Biochemist: The site on FAD assembly factor SdhE from Oceanospirillales is a greasy helical patch bordered by acidic side chains. How does a nanobody cover the hydrocarbon while satisfying the polar groups around it?

The target sequence is: MLELDVILIPFVEQAFDALSEDDKQRYEDLLAQEDTELFVWFMDRQIPEDADLARIVSMVLEHARTRKL

The starting nanobody, numbered sequentially rather than by an antibody scheme, is: QVQLQESGGGLVQAGGSLRLSCAASGRAFLLRTMGWFRQAPGKEREFVAAVRLSDGSTYYADSVKGRFTISRDNAKNTVFLQMNSLKPEDTAVYYCAGSLLNSSIPYSQGSAYWGKGTQVTVSS

Modelled complex:
């Protein structure tokens, strides 16, 4: 089973420093969520209802998609 | 980056005690779980102990339960492993690990930040 750290760690290493201060806070708020919520958003590709979480989830997923290309 | 630095390893007689430290630097504030693994020569790396940084919950492998205690600094940058009643089978390189997840589950080798390791040798 794919572990979420495979998506999350590369984002921290490659993209986090370039984020706005607001997006950095969004990422920290994302990591405070329960692992089951993270699984639903990243593995089942469901969109968070909270707009701030939806924004940062989208950014992390786009990073994961483009770094493989 | 997140960097982890272990210290406190060494040689100790069976029955003795040793205290390991792991200092996290860089973007360490992103870590949600920290813990310890160990690897003896010719064996696979195995889980020892972990602490969830949000609430201080602790988790131990059965082989160390009751003898080892994981704890953390109030600043949350340093995690400690107090090892009591040491046995020769505790001899290993001890690795600090950190995760971005709140999970209490032992880390897989490819999905965490790792330190370089510190040697613990328990003589009989």

Structural biologist: Every structure and binding effect here comes from computed models of the complex, not from measurement. Each variant is compared with the parent sequence, meaning the best design so far.

Biochemist: What does asparagine 102 to alanine do in the binder's CDR3?

Structural biologist: It is predicted to be harmful. Asn102 hydrogen-bonds to the backbone of target Leu31 and Gln33, while its own backbone bonds to target Asp35. The variant has no reliable placement, plausibly because a methyl group cannot replace the amide's bonds.

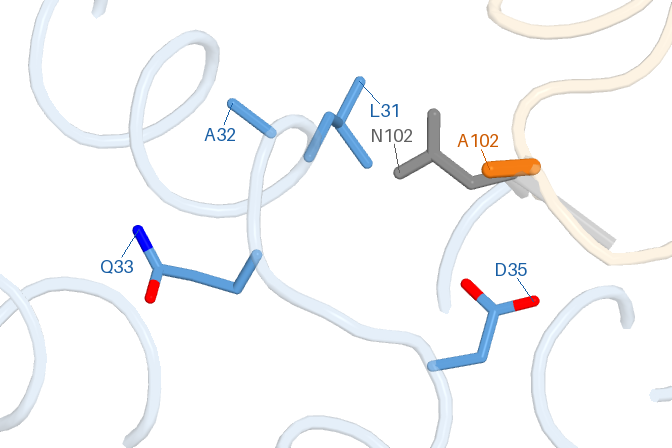
Asparagine 102 to alanine, with the old side chain gray, the new one orange, and target Leu31, Ala32, Gln33 and Asp35 blue. Throughout, dashed lines are the polar contacts of just the one model drawn; a bond that most other predictions lack is treated as absent in the text.

Biochemist: And arginine 32 to asparagine in CDR1, with isoleucine 105 to threonine in CDR3?

Structural biologist: A predicted gain, so both enter the parent sequence. Arg32 rests on target Leu31 and bonds to the backbone of target Glu28, whereas Asn32 bonds to Leu31's backbone. Neither residue at 105 makes steady contact. Binder Arg52 gains a salt bridge to target Glu34, and Asn102 now pairs backbone to backbone with target Asp35, though Tyr113 loses target Ile9 and Glu13. Neither swap can be credited alone.

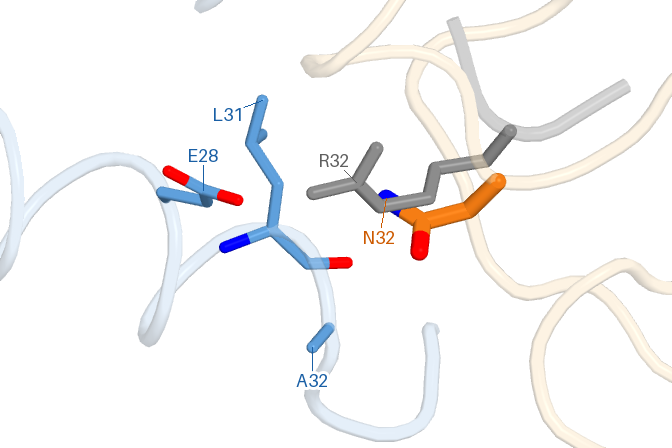
Arginine 32 to asparagine, beside target Glu28, Leu31 and Ala32.

Biochemist: What about serine 103 to threonine with serine 111 to proline, both in CDR3?

Structural biologist: The pair is predicted to be harmful. Ser103 hydrogen-bonds to target Asp35, Ser111 has no steady partner, and the variant's binding mode is uncertain. Either threonine's extra methyl or proline's backbone constraint could be responsible.

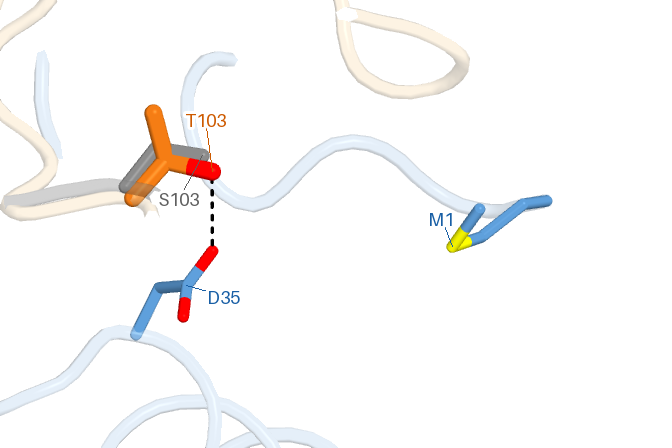
Serine 103 to threonine, with target Met1 and Asp35.

Biochemist: In the same loop, serine 108 to glycine with alanine 112 to arginine?

Structural biologist: That is predicted to be harmless but no improvement, so the parent sequence stays. Position 108 loses a glancing contact with target Met1. Ala112 sits against target Ile9, while Arg112 only grazes Ile9 and Asp5. Binder Ser111 gains a backbone hydrogen bond to target Asp5 as Leu101 leaves target Met1, so the changes may cancel.

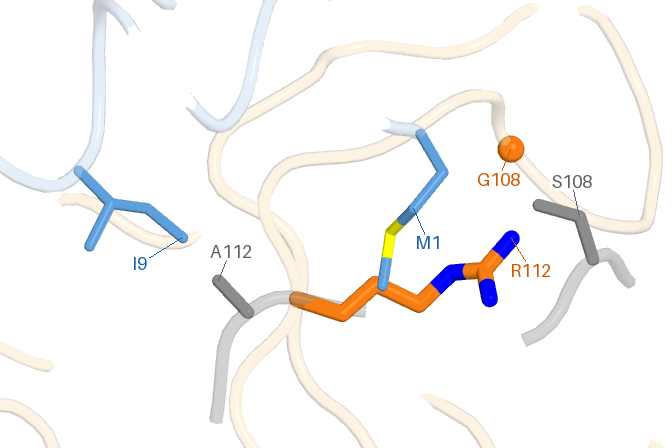
Alanine 112 to arginine and serine 108 to glycine, with target Met1 and Ile9.

Biochemist: How does asparagine 102 to aspartate fare?

Structural biologist: It brings a large predicted loss. In this parent sequence, Asn102's side chain bonds to the backbone of target Ala32. Aspartate has a similar shape, but cannot donate a side-chain hydrogen bond and puts negative charge near target Glu34 and Asp35. That may be why no convincing complex emerges.

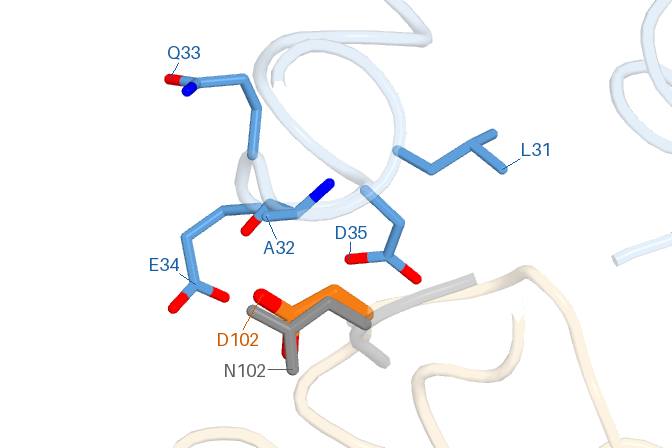
Asparagine 102 to aspartate, overlaid on the earlier design's pose, with target Leu31 through Asp35.

Biochemist: And leucine 100 to phenylalanine in CDR3?

Structural biologist: A predicted loss. Leu100 nestles among target Leu8, Ile9 and Leu31. The ring trades Leu8 for target Val12, and binder Leu30 comes off target Phe16. The extra bulk seems to disturb neighboring packing.

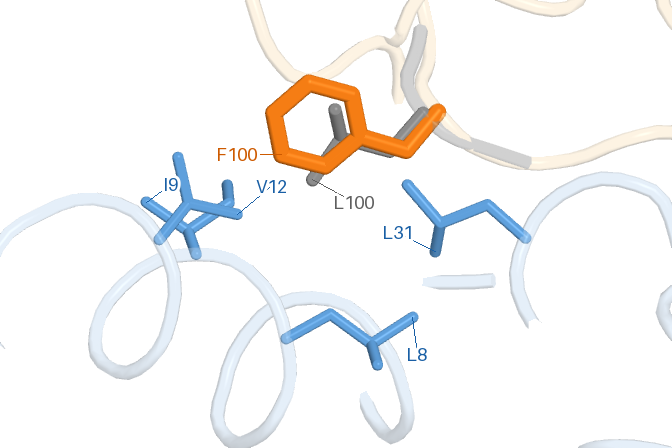
Leucine 100 to phenylalanine, among target Leu8, Ile9, Val12 and Leu31.

Biochemist: What about glutamine 109 to phenylalanine, further along CDR3?

Structural biologist: It is predicted to be helpful and joins the parent sequence. Neither residue steadily touches the target, so direct contacts don't explain it. The loop may settle differently: Ser111 gains backbone and side-chain bonds to target Asp5, and Tyr113 regains target Ile9. Meanwhile, Ala112 loses its packing against Ile9, and Leu101 leaves target Met1 and Leu4.

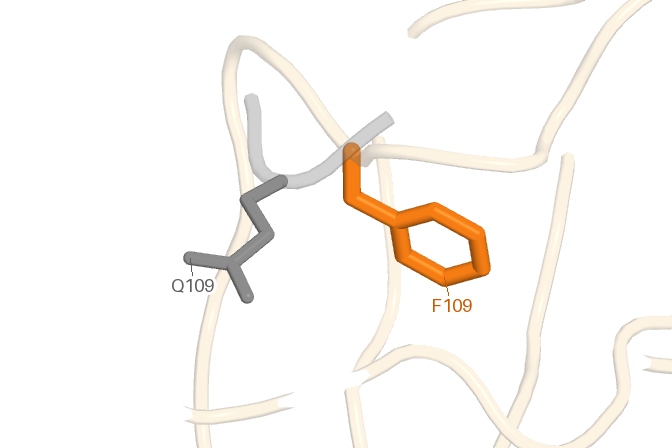
Glutamine 109 to phenylalanine, with the old binder overlaid on the new pose and no target residue near enough to draw.

Biochemist: Serine 111 to aspartate, together with alanine 112 to glycine?

Structural biologist: These are predicted to be very harmful. Ser111 bonds to target Asp5 and Ala112 skims target Ile9, but the variant cannot be placed with confidence. Repulsion from Asp5 is plausible, although glycine's flexibility could also contribute.

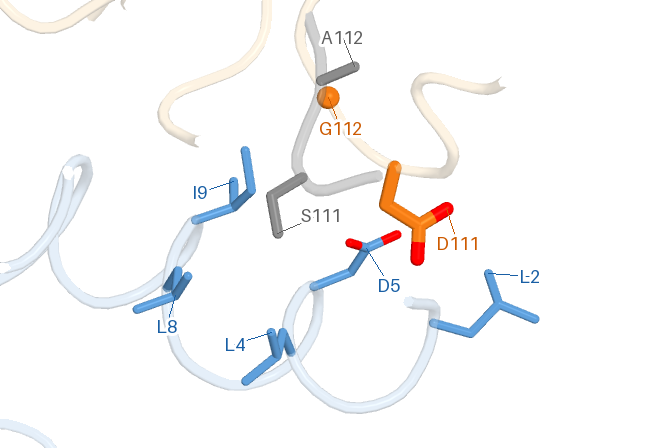
Serine 111 to aspartate and alanine 112 to glycine, overlaid on the earlier design's pose, near target Leu4, Asp5, Leu8 and Ile9.

Biochemist: In CDR1, what happens with leucine 30 to tyrosine?

Structural biologist: The predicted loss is large. Binder Leu30 fits among the target's Val12, Phe16, Tyr27, Glu28 and Leu31. Tyrosine yields no dependable arrangement, probably because its long, polar-tipped ring fits this mostly hydrophobic hollow poorly.

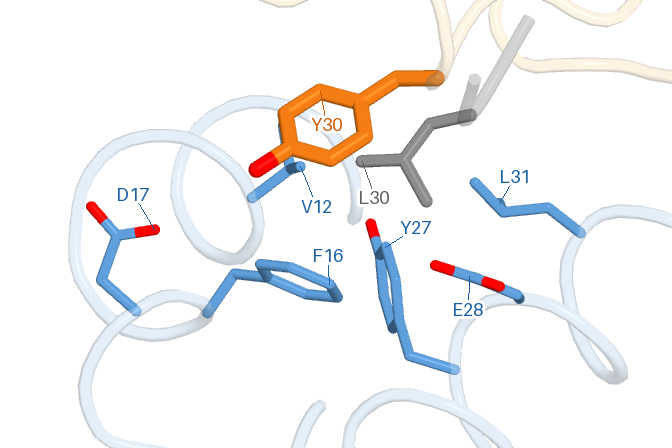
Leucine 30 to tyrosine, among target Val12, Phe16, Tyr27, Glu28 and Leu31.

Biochemist: And asparagine 32 to leucine?

Structural biologist: That swap is predicted to be strongly harmful. Leucine is close in size but cannot make Asn32's hydrogen bond to the backbone of target Leu31, and the complex becomes uncertain. Arginine also bonds to target backbone from here, suggesting that the position needs a donor.

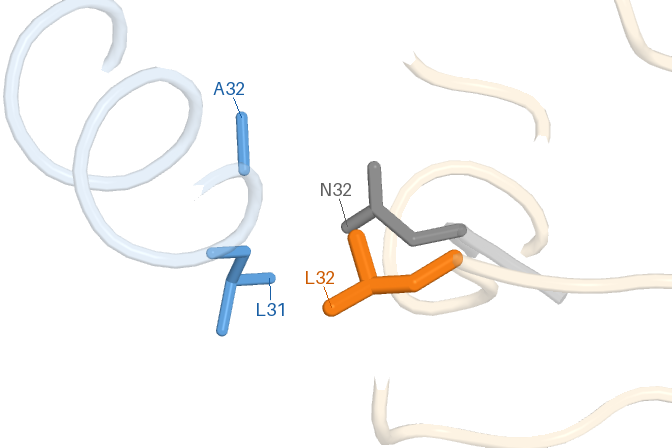
Asparagine 32 to leucine, beside target Leu31 and Ala32.

Biochemist: What does leucine 101 to phenylalanine do in CDR3?

Structural biologist: It gives a large predicted loss. Leu101 lies against target Asp35, whereas the ring reaches target Leu4, Asp5, Leu8 and Leu38. Binder Arg27 gains a bond to target Val12's backbone, but loses target Phe16. Leu30 also loses target Glu28, and Leu100 loses target Leu8. The new packing apparently costs more elsewhere than it provides.

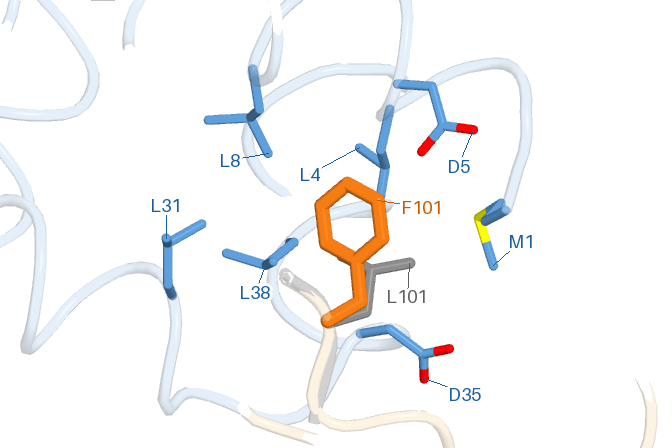
Leucine 101 to phenylalanine, with target Leu4, Asp5, Leu8, Asp35 and Leu38.

Biochemist: How about serine 103 to glycine?

Structural biologist: It is predicted to be very harmful. Ser103's hydrogen bond to target Asp35 dwindles to a faint contact, and Asn102 loses its backbone bond to the same residue. Serine may both grip the target and steady this stretch of loop.

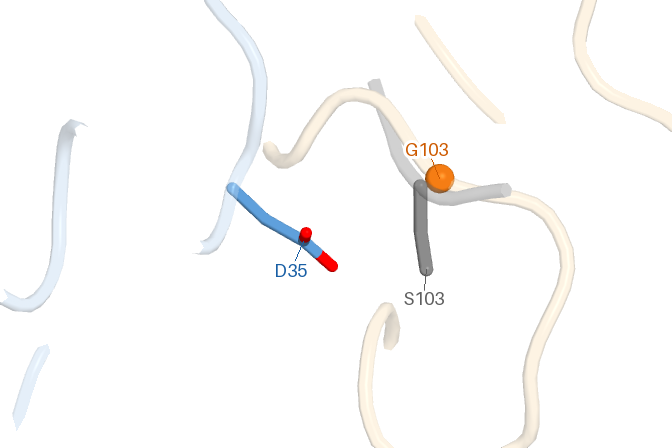
Serine 103 to glycine, beside target Asp35.

Biochemist: And serine 111 to leucine?

Structural biologist: A large predicted loss follows. Leucine replaces the hydroxyl that bonds to target Asp5 with bulky hydrocarbon, and no trustworthy placement results. This single swap suggests that a small polar residue matters here.

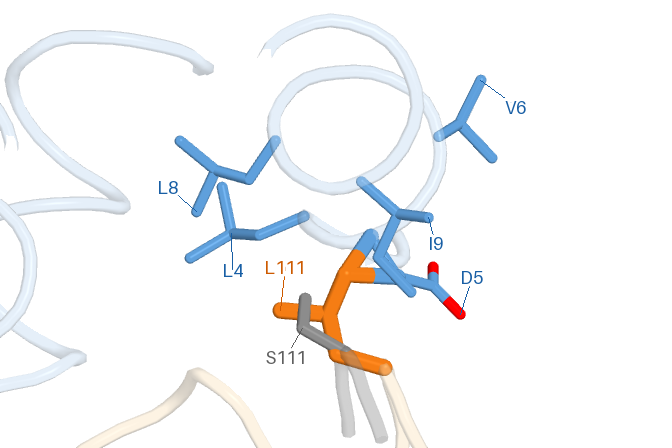
Serine 111 to leucine, near target Leu4, Asp5, Val6, Leu8 and Ile9.

Biochemist: What about arginine 27 to lysine in CDR1?

Structural biologist: It is predicted to be helpful and is carried forward. Both side chains lie against target Phe16 and form a salt bridge with target Asp17, pairing a hydrocarbon stem with a positive tip. The contacts don't reveal why lysine does better.

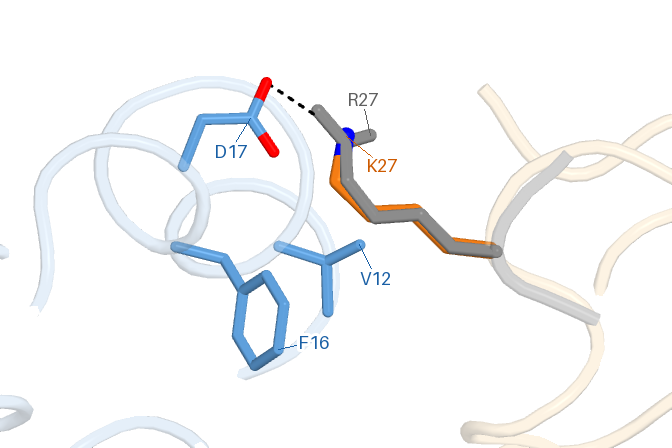
Arginine 27 to lysine, with target Val12, Phe16 and Asp17.

Biochemist: How does asparagine 102 to arginine fare?

Structural biologist: That is a large predicted loss. In place of asparagine's contacts, Arg102 bonds to the backbone of target Leu31 and Gln33, forms a salt bridge with target Asp35, and reaches target Asp5 through its own backbone. But the binder shifts. Although Phe29 gains target Leu31 and Leu101 gains target Asp5, Leu30 loses target Phe16, Tyr27 and Glu28. Accommodating the long side chain seems to unseat Leu30.

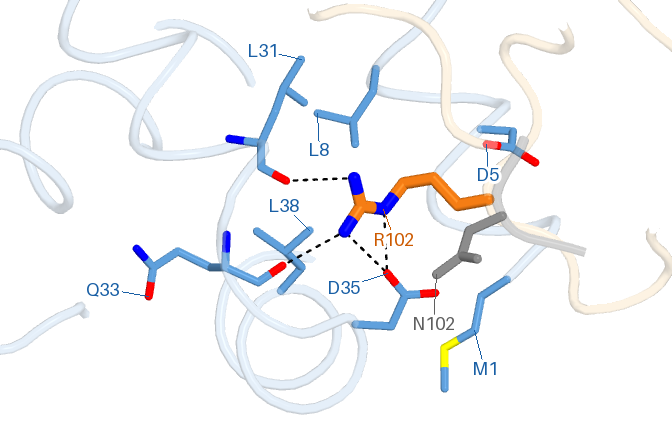
Asparagine 102 to arginine, with the old binder overlaid on the new pose, near target Asp5, Leu31, Gln33 and Asp35.

Biochemist: And tyrosine 113 to methionine in CDR3?

Structural biologist: The swap is predicted to be strongly harmful. In the current parent sequence, Tyr113 leans on target Ile9 and hydrogen-bonds to target Glu13. Methionine merely brushes Ile9, and binder Leu100 loses target Val12. Both ring and hydroxyl probably contribute.

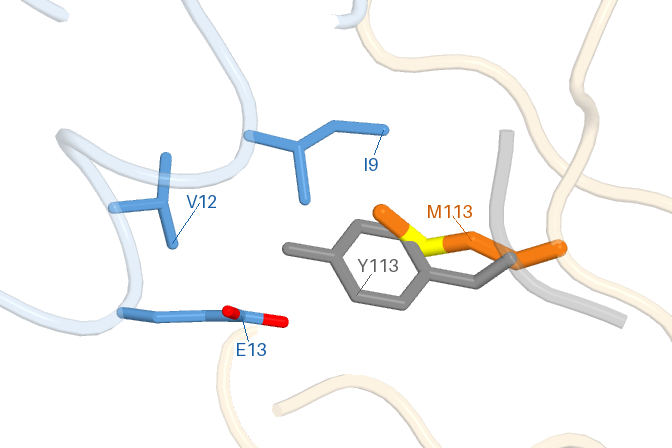
Tyrosine 113 to methionine, with target Ile9, Val12 and Glu13.

Biochemist: Which design is best overall?

Structural biologist: The one combining arginine 27 to lysine, arginine 32 to asparagine, isoleucine 105 to threonine and glutamine 109 to phenylalanine. It shows a large predicted gain over the start, with moderate confidence in the modelled interface.

Its sequence is: QVQLQESGGGLVQAGGSLRLSCAASGKAFLLNTMGWFRQAPGKEREFVAAVRLSDGSTYYADSVKGRFTISRDNAKNTVFLQMNSLKPEDTAVYYCAGSLLNSSTPYSFGSAYWGKGTQVTVSS

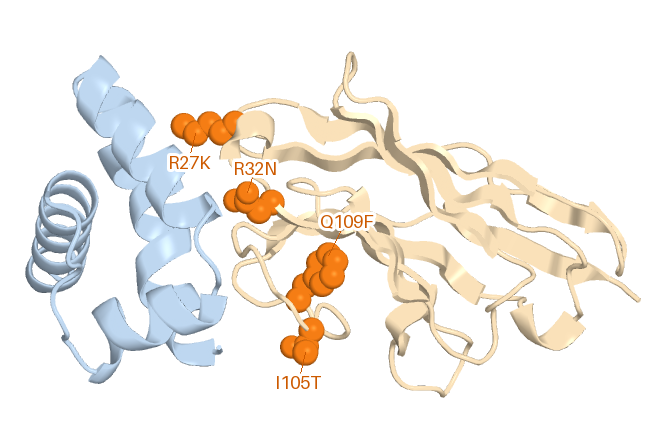
The whole final complex, with the target pale blue, the binder pale orange, and side chains that differ from the start as orange spheres.

Biochemist: So what does this target want from a binder?

Structural biologist: The predictions favor leucines at binder positions 30 and 100 on the hydrophobic patch, and another at 101 against target Asp35. Around them, they favor compact, neutral hydrogen bonders: Asn32 and Asn102 for the target's backbone, Ser103 for its Asp35 and Ser111 for its Asp5. Tyr113 spans target Ile9 and Glu13, while Lys27 and Arg52 meet target Asp17 and Glu34, although Arg52 is never varied. Phe109 is favored too, apparently indirectly.

They disfavor aromatic replacements for those leucines, removing the hydrogen-bonding groups, and either charge at 102. Even a new salt bridge or broader packing can accompany a predicted loss when the existing hydrophobic fit is disturbed.